# Sequence changes in a minibinder against DinB

The target is the bacterial damage-inducible protein DinB.

Target sequence: MHNQNINLLFQHMEWADAKVWDSVLEQPSANNDSKMKKLLYHISSVQRAFFYVRTKQPLVFPKETDFLELLDIAKWGYECYTQNNEYLNSLNENELKNIIEIPWAKRLENIIGQKPEEASLEETMLQVTTHSAYHRGQVNARLRETGGEPPMVDFIAWVWLGKPKAAWGKVNS

Starting binder: MDEEELEAFDPKDIKEDAEEYLELVYKARKAKGLDGESEEEFLEKYREQTLQFFAMMIKMLFF

Predicted complex (target, then binder):
Amino acid sequence: MHNQNINLLFQHMEWADAKVWDSVLEQPSANNDSKMKKLLYHISSVQRAFFYVRTKQPLVFPKETDFLELLDIAKWGYECYTQNNEYLNSLNENELKNIIEIPWAKRLENIIGQKPEEASLEETMLQVTTHSAYHRGQVNARLRETGGEPPMVDFIAWVWLGKPKAAWGKVNS
Amino acid sequence: MDEEELEAFDPKDIKEDAEEYLELVYKARKAKGLDGESEEEFLEKYREQTLQFFAMMIKMLFF
Repeated sequence: MHNQNINLLFQHMEWADAKVWDSVLEQPSANNDSKMKKLLYHISSVQRAFFYVRTKQPLVFPKETDFLELLDIAKWGYECYTQNNEYLNSLNENELKNIIEIPWAKRLENIIGQKPEEASLEETMLQVTTHSAYHRGQVNARLRETGGEPPMVDFIAWVWLGKPKAAWGKVNS
Repeated sequence: MDEEELEAFDPKDIKEDAEEYLELVYKARKAKGLDGESEEEFLEKYREQTLQFFAMMIKMLFF
């Protein structure tokens, strides 16, 4: 796929997530924090969920309680990035305008006050990257609360660094 | 997903949504020659986990 904006957002998201994982896994009090586990599971599970929806797969993955250690959640998130990168490499740019049925959306009609409008594949990808960034901010705040130092993961900082590839060191070592 | 979160929504509605999604997935897989099971077998295999996931996703999108 040649859509540069979607590719940039996903490349930054992967790099930022890997940076945050490194910082969390290096800080023992963050690594053992139950709120941190919930936040990181939430980020990874939403990324996996939309990957399954865009690739039309069953929505089946472990519960938070099935993961014994944070490192296992990090490995699971890394697997999703690997699979999604392959998907993005094979995606035709014209498919980005295809309407994607988000199967839980109609249960939200009463909450949002209207029938949900349709969303394109591209819009679901924008949702995943913006949603991940929102919760990554919560992870970084919690990292500071547990005595760690959050990494610099701003999109513009990534650009200034030359858009480095994500480094999954602890997950791959 | 705990029971309180699932009880915020009618279980019959969420079950129907899960089955509708799985039928869509099965049809797409069959069209690509990727199915190895009957539709009933496919639904039975994935129904409960997909239901639990829908309840979780509804919660996560608003909290």

All structures and outcomes here were computed, so each verdict is a prediction and not an experimental measurement.

Trial 1. Changing Leu61 to Met was predicted to leave the binder holding the target about as strongly. Both side chains, in the binder's third helix, touched target Leu108, although binder Ile58 lost its contact with that residue. One flexible hydrophobic group apparently substituted for another, and the starting design remained the running best.

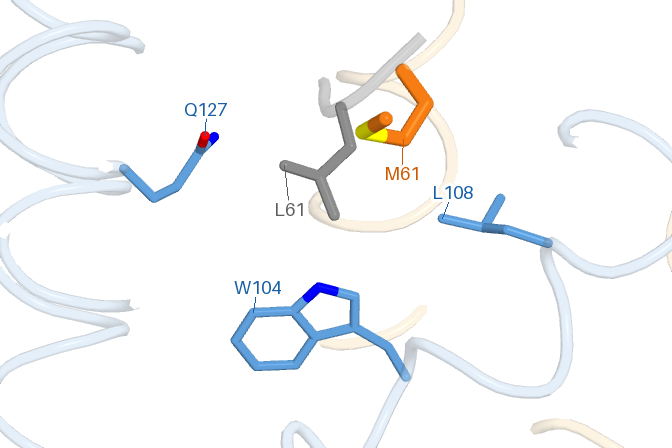
Leu61 to Met near target Trp104, Leu108 and Gln127, with the old side chain gray, the new one orange and target residues blue. In every panel, a dashed line is a polar contact in that particular model; only those that persist from model to model count as bonds in the text.

Trial 2. Asp17 to Tyr was a predicted setback. From the binder's second helix, Asp17 had formed salt bridges with target Lys106 and Arg107. The mutant could not be placed reliably, so its contacts are unknown, but a neutral ring cannot supply that charge pairing.

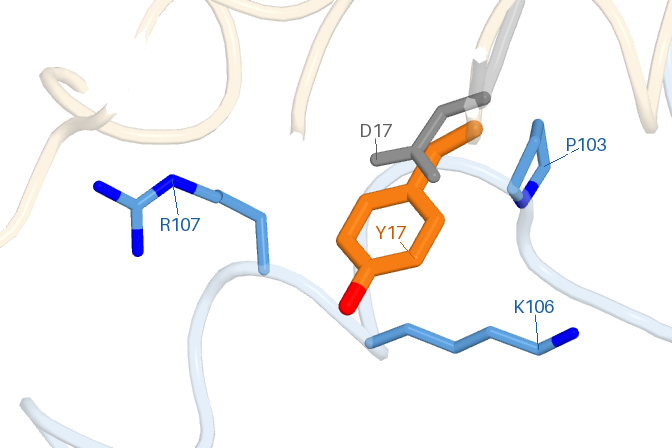
Asp17 to Tyr, with target Pro103, Lys106 and Arg107.

Trial 3. Tyr21 to Ile probably meant a large loss in affinity, by the prediction. This second-helix tyrosine had hydrogen-bonded to the backbone of target Tyr52 and Gln57 while lying against Leu59 and Pro103. No dependable pose emerged for the mutant. Isoleucine is shorter and has no hydroxyl, so it presumably could not do both jobs.

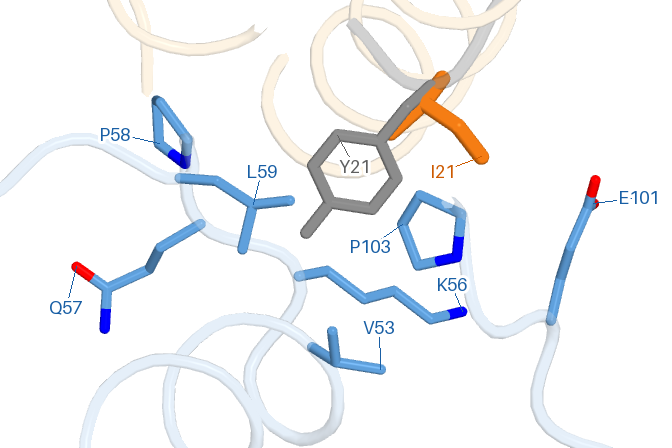
Tyr21 to Ile, with target Val53, Lys56 through Leu59, Glu101 and Pro103.

Trial 4. Predicted binding after Met60 to Thr was on par with that of the running best. The third-helix methionine had touched target His42 and Val46, whereas the shorter threonine reached only His42. The Val46 contact seemed dispensable, but with no gain the mutation was left behind.

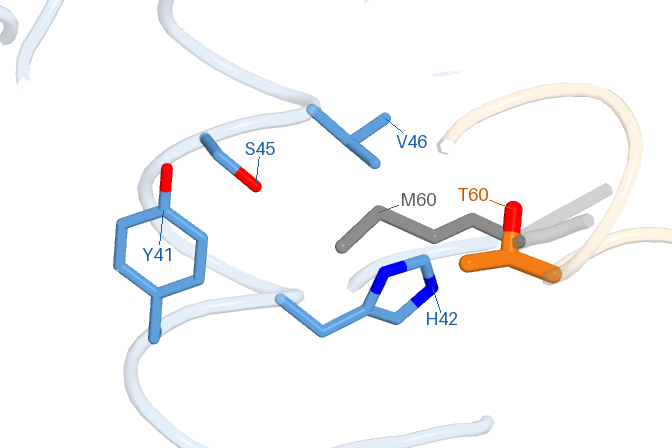
Met60 to Thr, with target Tyr41, His42, Ser45 and Val46.

Trial 5. With Phe62 to Tyr in place, the binder appeared to match the running best in the model. Either ring, at the end of the third helix, rested against target Ile111, and the added hydroxyl found no partner on the target.

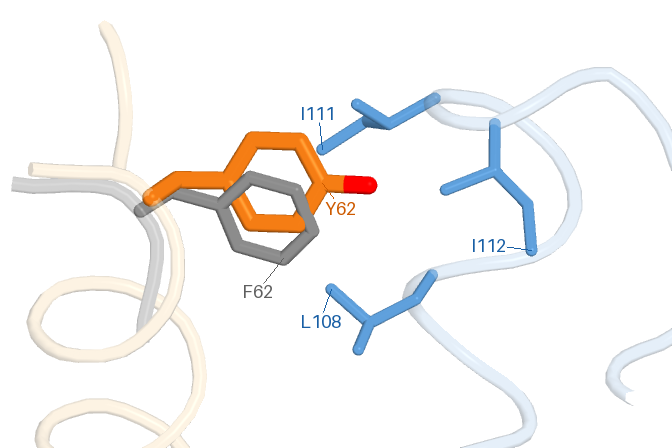
Phe62 to Tyr, with target Leu108, Ile111 and Ile112.

Trial 6. With Phe62 changed to Leu, the binder was again expected to bind about as strongly. Leucine kept the contact with target Ile111. Elsewhere, binder Tyr21 gained a contact with target Val53, and binder Asp17 no longer nestled against Lys106. Together with the tyrosine result, this suggested that a hydrophobic surface suffices here, aromatic or not.

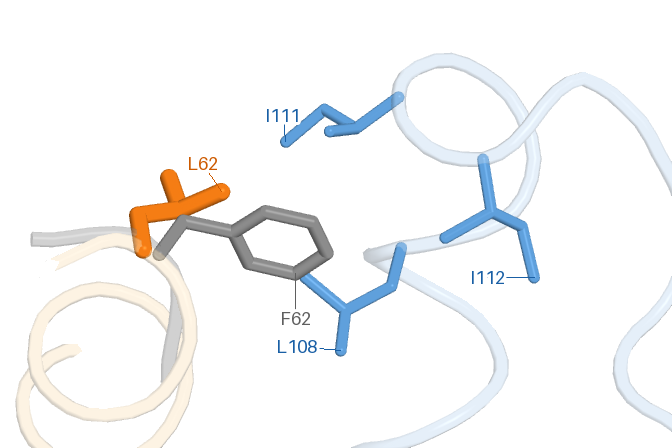
Phe62 to Leu, with target Leu108, Ile111 and Ile112.

Trial 7. Arg29 to Ala came out as a neutral change in the prediction. Neither residue at this second-helix position made lasting contact with the target, which probably explains why removing a long, charged side chain mattered so little. The starting design was still the running best.

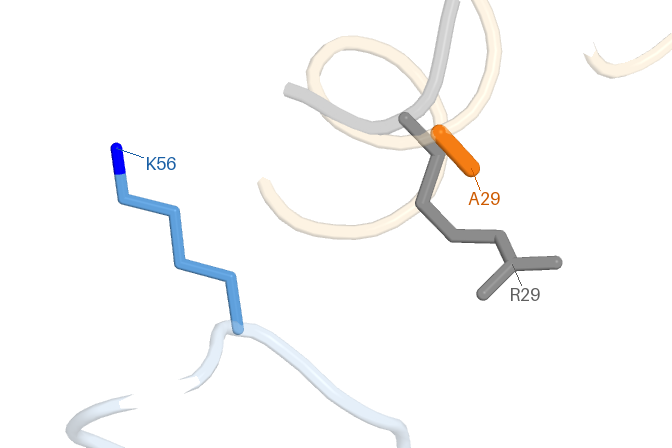
Arg29 to Ala, with target Lys56.

Trial 8. The computed reading of Phe54 to Ala was a large gain in affinity. The third-helix phenylalanine had touched target Leu59, Pro103 and Trp104, and alanine kept only Trp104. However, binder Asp17 now reached Pro103 and Trp104, and binder Glu16 formed a salt bridge with Arg107. Asp17 gave up its close packing with Lys106, and binder Phe53 lost target Ala49 and Trp104. The ring may have been a wedge that kept the second helix from settling, a reminder that a residue with many contacts can still be in the way. This design became the running best.

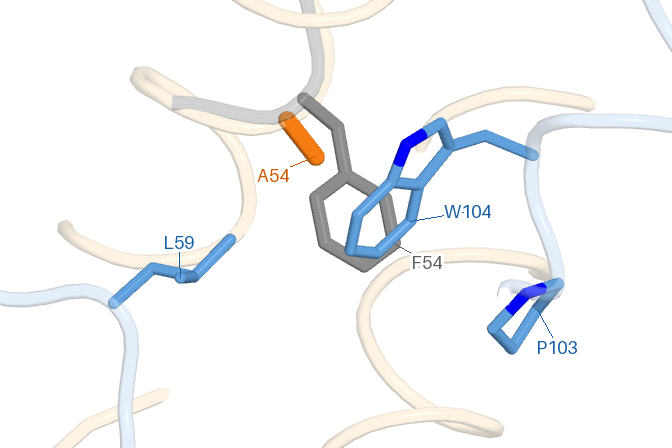
Phe54 to Ala, with target Leu59, Pro103 and Trp104.

Trial 9. Predicted binding after Asp17 to Tyr, now made alongside Ala54, was far worse than that of the running best. Tyrosine still touched target Trp104 and Arg107, but it lost Pro103 and the salt bridges to Lys106 and Arg107. The backbone of binder Leu61 also lost a hydrogen bond to target Gln127. Aromatic contact seemed a poor replacement for a negative charge beside two basic residues.

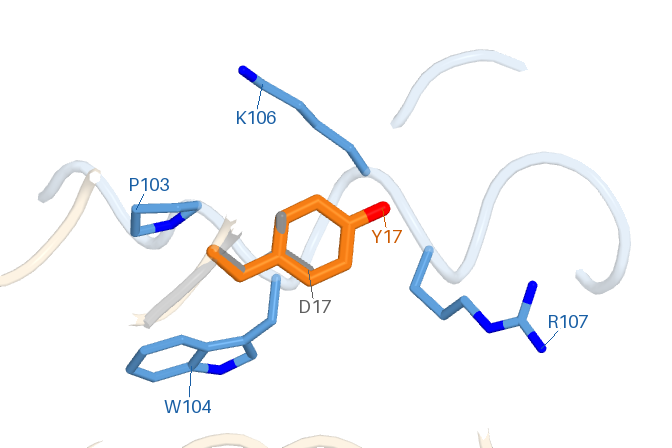
Asp17 to Tyr, with target Pro103, Trp104, Lys106 and Arg107.

Trial 10. With Phe53 to Asn in place, the binder was predicted to outbind the running best by a wide margin. The third-helix phenylalanine had been lying against target Phe61 and Lys63. Asparagine kept Phe61, touched Leu59 and hydrogen-bonded to the Leu59 backbone. Binder Thr50 also gained a hydrogen bond to that backbone, and binder Ile14 reached target Arg107. The binder's Glu16 salt bridge went, as did contacts from its Leu24 and Met60. A small amide can satisfy exposed backbone groups in a loop as a phenyl ring cannot, which plausibly outweighed the losses. The new running best carried both Ala54 and Asn53.

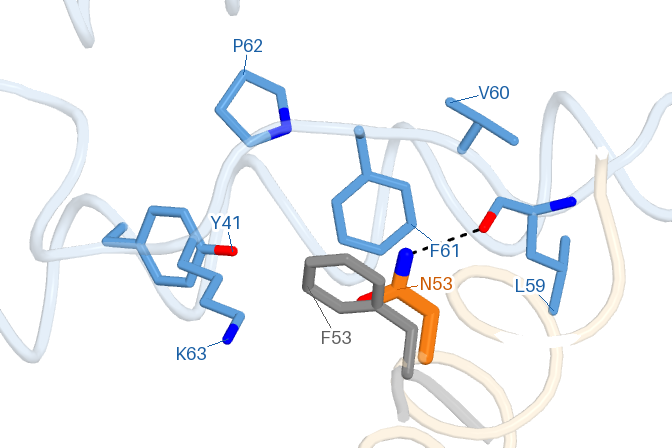
Phe53 to Asn, with target Tyr41 and Leu59 through Lys63.

Trial 11. Changing Ala54 to Lys was expected to make binding much weaker. Lysine kept the contact with target Trp104 and added a backbone hydrogen bond to Pro103, but it brought positive charge close to Arg107. Binder Asp17 lost target Pro103 and Trp104, and binder Glu20 lost Pro103. As with phenylalanine, a large residue here seemed to crowd out the second helix, this time with repulsion added.

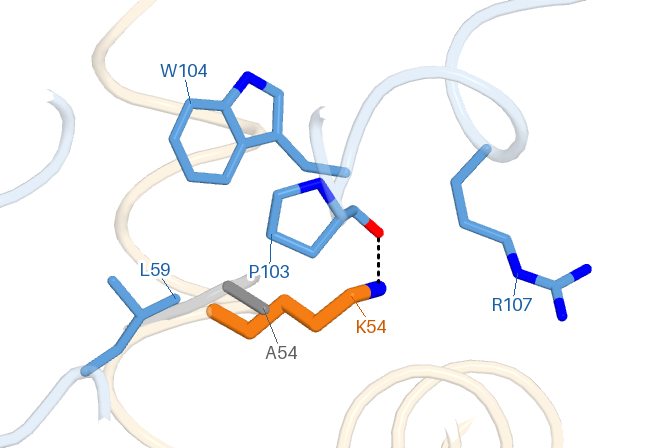
Ala54 to Lys, with target Leu59, Pro103, Trp104 and Arg107.

Trial 12. Asp17 to Glu amounted to a setback in the model. Glutamate kept the salt bridge to target Lys106 but lost the one to Arg107, along with the Pro103 and Trp104 contacts. Binder Glu20 and Tyr21 also lost contacts, while those of the third helix were reshuffled. Since the charge was unchanged, the extra methylene probably spoiled the fit.

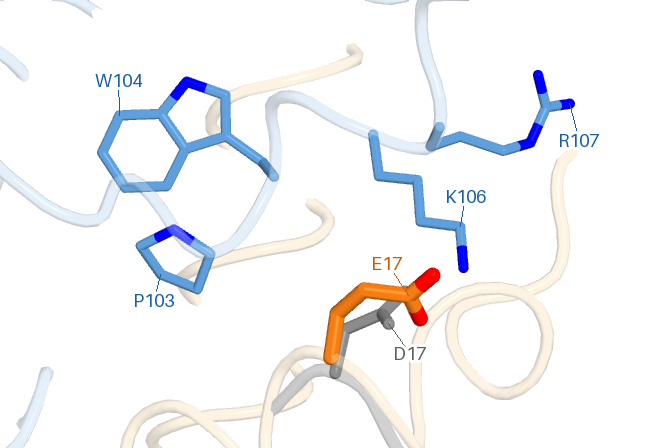
Asp17 to Glu, with target Pro103, Trp104, Lys106 and Arg107.

Trial 13. For Leu22 to Ala, the prediction pointed to a large loss in affinity. Leucine, in the second helix, had touched target Pro58, and alanine made no persistent contact. Binder Thr50 lost its hydrogen bond to target Leu59, Asn53 lost its packing there, and Ile14 lost Arg107. New contacts from binder Glu16, Leu24 and Met57 apparently did not compensate.

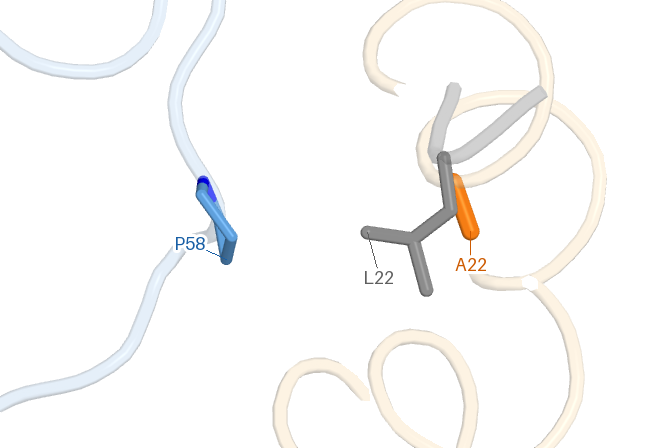
Leu22 to Ala, with target Pro58.

Trial 14. Modelled binding after Leu22 to Gln was level with that of the running best. Glutamine also lost target Pro58 and the Thr50 hydrogen bond, and binder Tyr21 stopped resting against target Gln57 and Leu59. The contacts therefore did not explain why alanine fared so much worse. A longer side chain may support the binder's own fold, but that is a guess. Leu22 stayed.

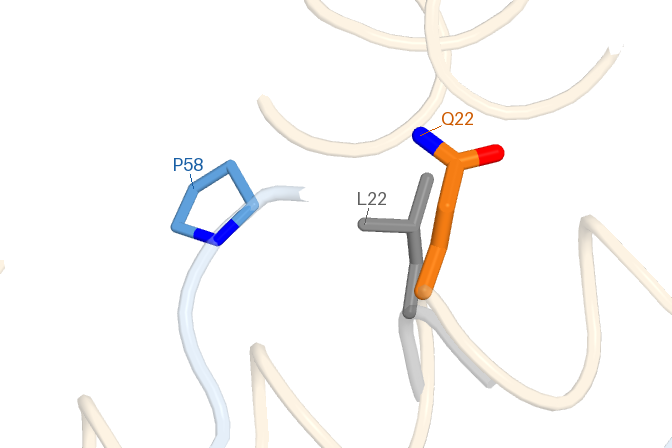
Leu22 to Gln, with target Pro58.

Trial 15. With Leu61 to Pro in place, the binder was predicted to underperform the running best. The contact with target Leu108, which methionine had preserved, disappeared, and binder Phe63 lost target Lys38. Proline also lacks the backbone NH that helices rely on, so it may have distorted the end of the third helix.

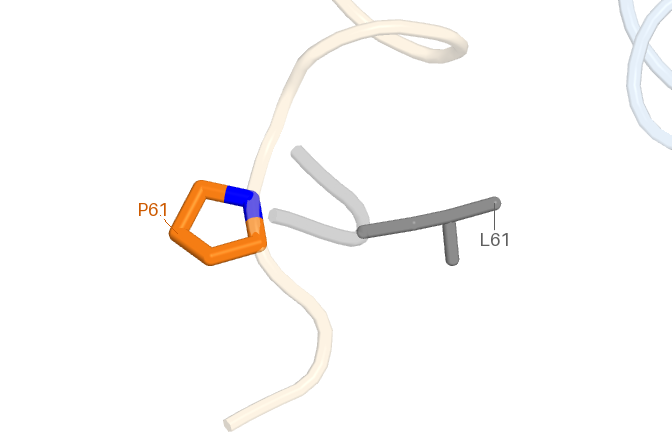
Leu61 to Pro, with the old binder laid onto the new pose and no target residue close enough to draw.

Trial 16. Changing Met56 to Tyr was expected to leave binding about as strong. The third-helix methionine had only grazed target Ser45, whereas tyrosine hydrogen-bonded to it and also touched Tyr41 and Phe61. Binder Phe63 gained target Leu39, while binder Ile58 lost Leu108. The added contacts brought no clear benefit, and Met56 stayed.

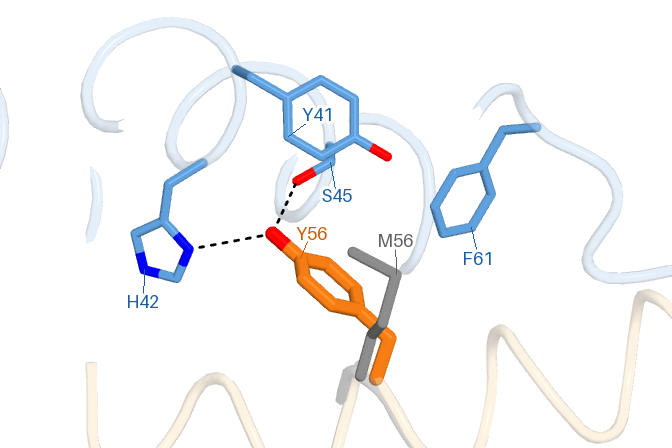
Met56 to Tyr, with target Tyr41, His42, Ser45 and Phe61.

The best design overall came from trial 10 and carried Phe54 to Ala and Phe53 to Asn. It was predicted to bind far better than the start, with a confidently modelled interface.

Final binder: MDEEELEAFDPKDIKEDAEEYLELVYKARKAKGLDGESEEEFLEKYREQTLQNAAMMIKMLFF

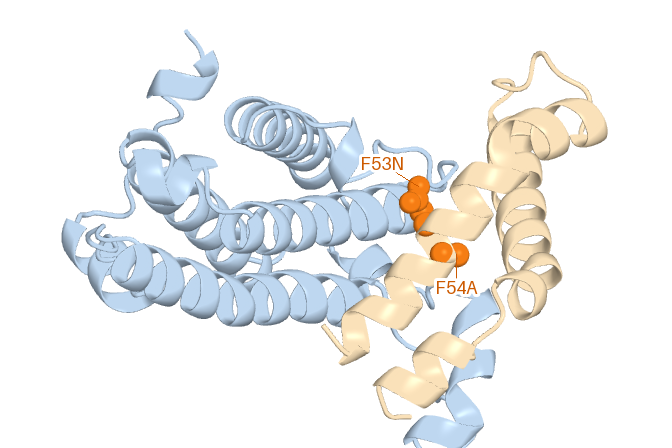
The whole final complex, with the target pale blue, the binder pale orange and the side chains that differ from the start as orange spheres.

Against this target, the predictions favor a binder that engages two neighboring surfaces. At the target loop around Gln57 and Leu59, they favor side chains that hydrogen-bond to backbone: binder Tyr21 and Asn53, supported by Thr50. At target Pro103, Trp104, Lys106 and Arg107, they favor the short acid Asp17, with a small residue at binder position 54 to leave it room.

Around this core, the predictions favor leucine or methionine at binder position 61 against target Leu108, a hydrophobic group at 62 against Ile111, and something larger than alanine at 22. Positions 29, 56 and 60 tolerated the one substitution each received. The choices to avoid, by these predictions, are phenylalanine at 53, bulk or positive charge at 54, a longer or aromatic residue at 17, isoleucine at 21 and proline at 61.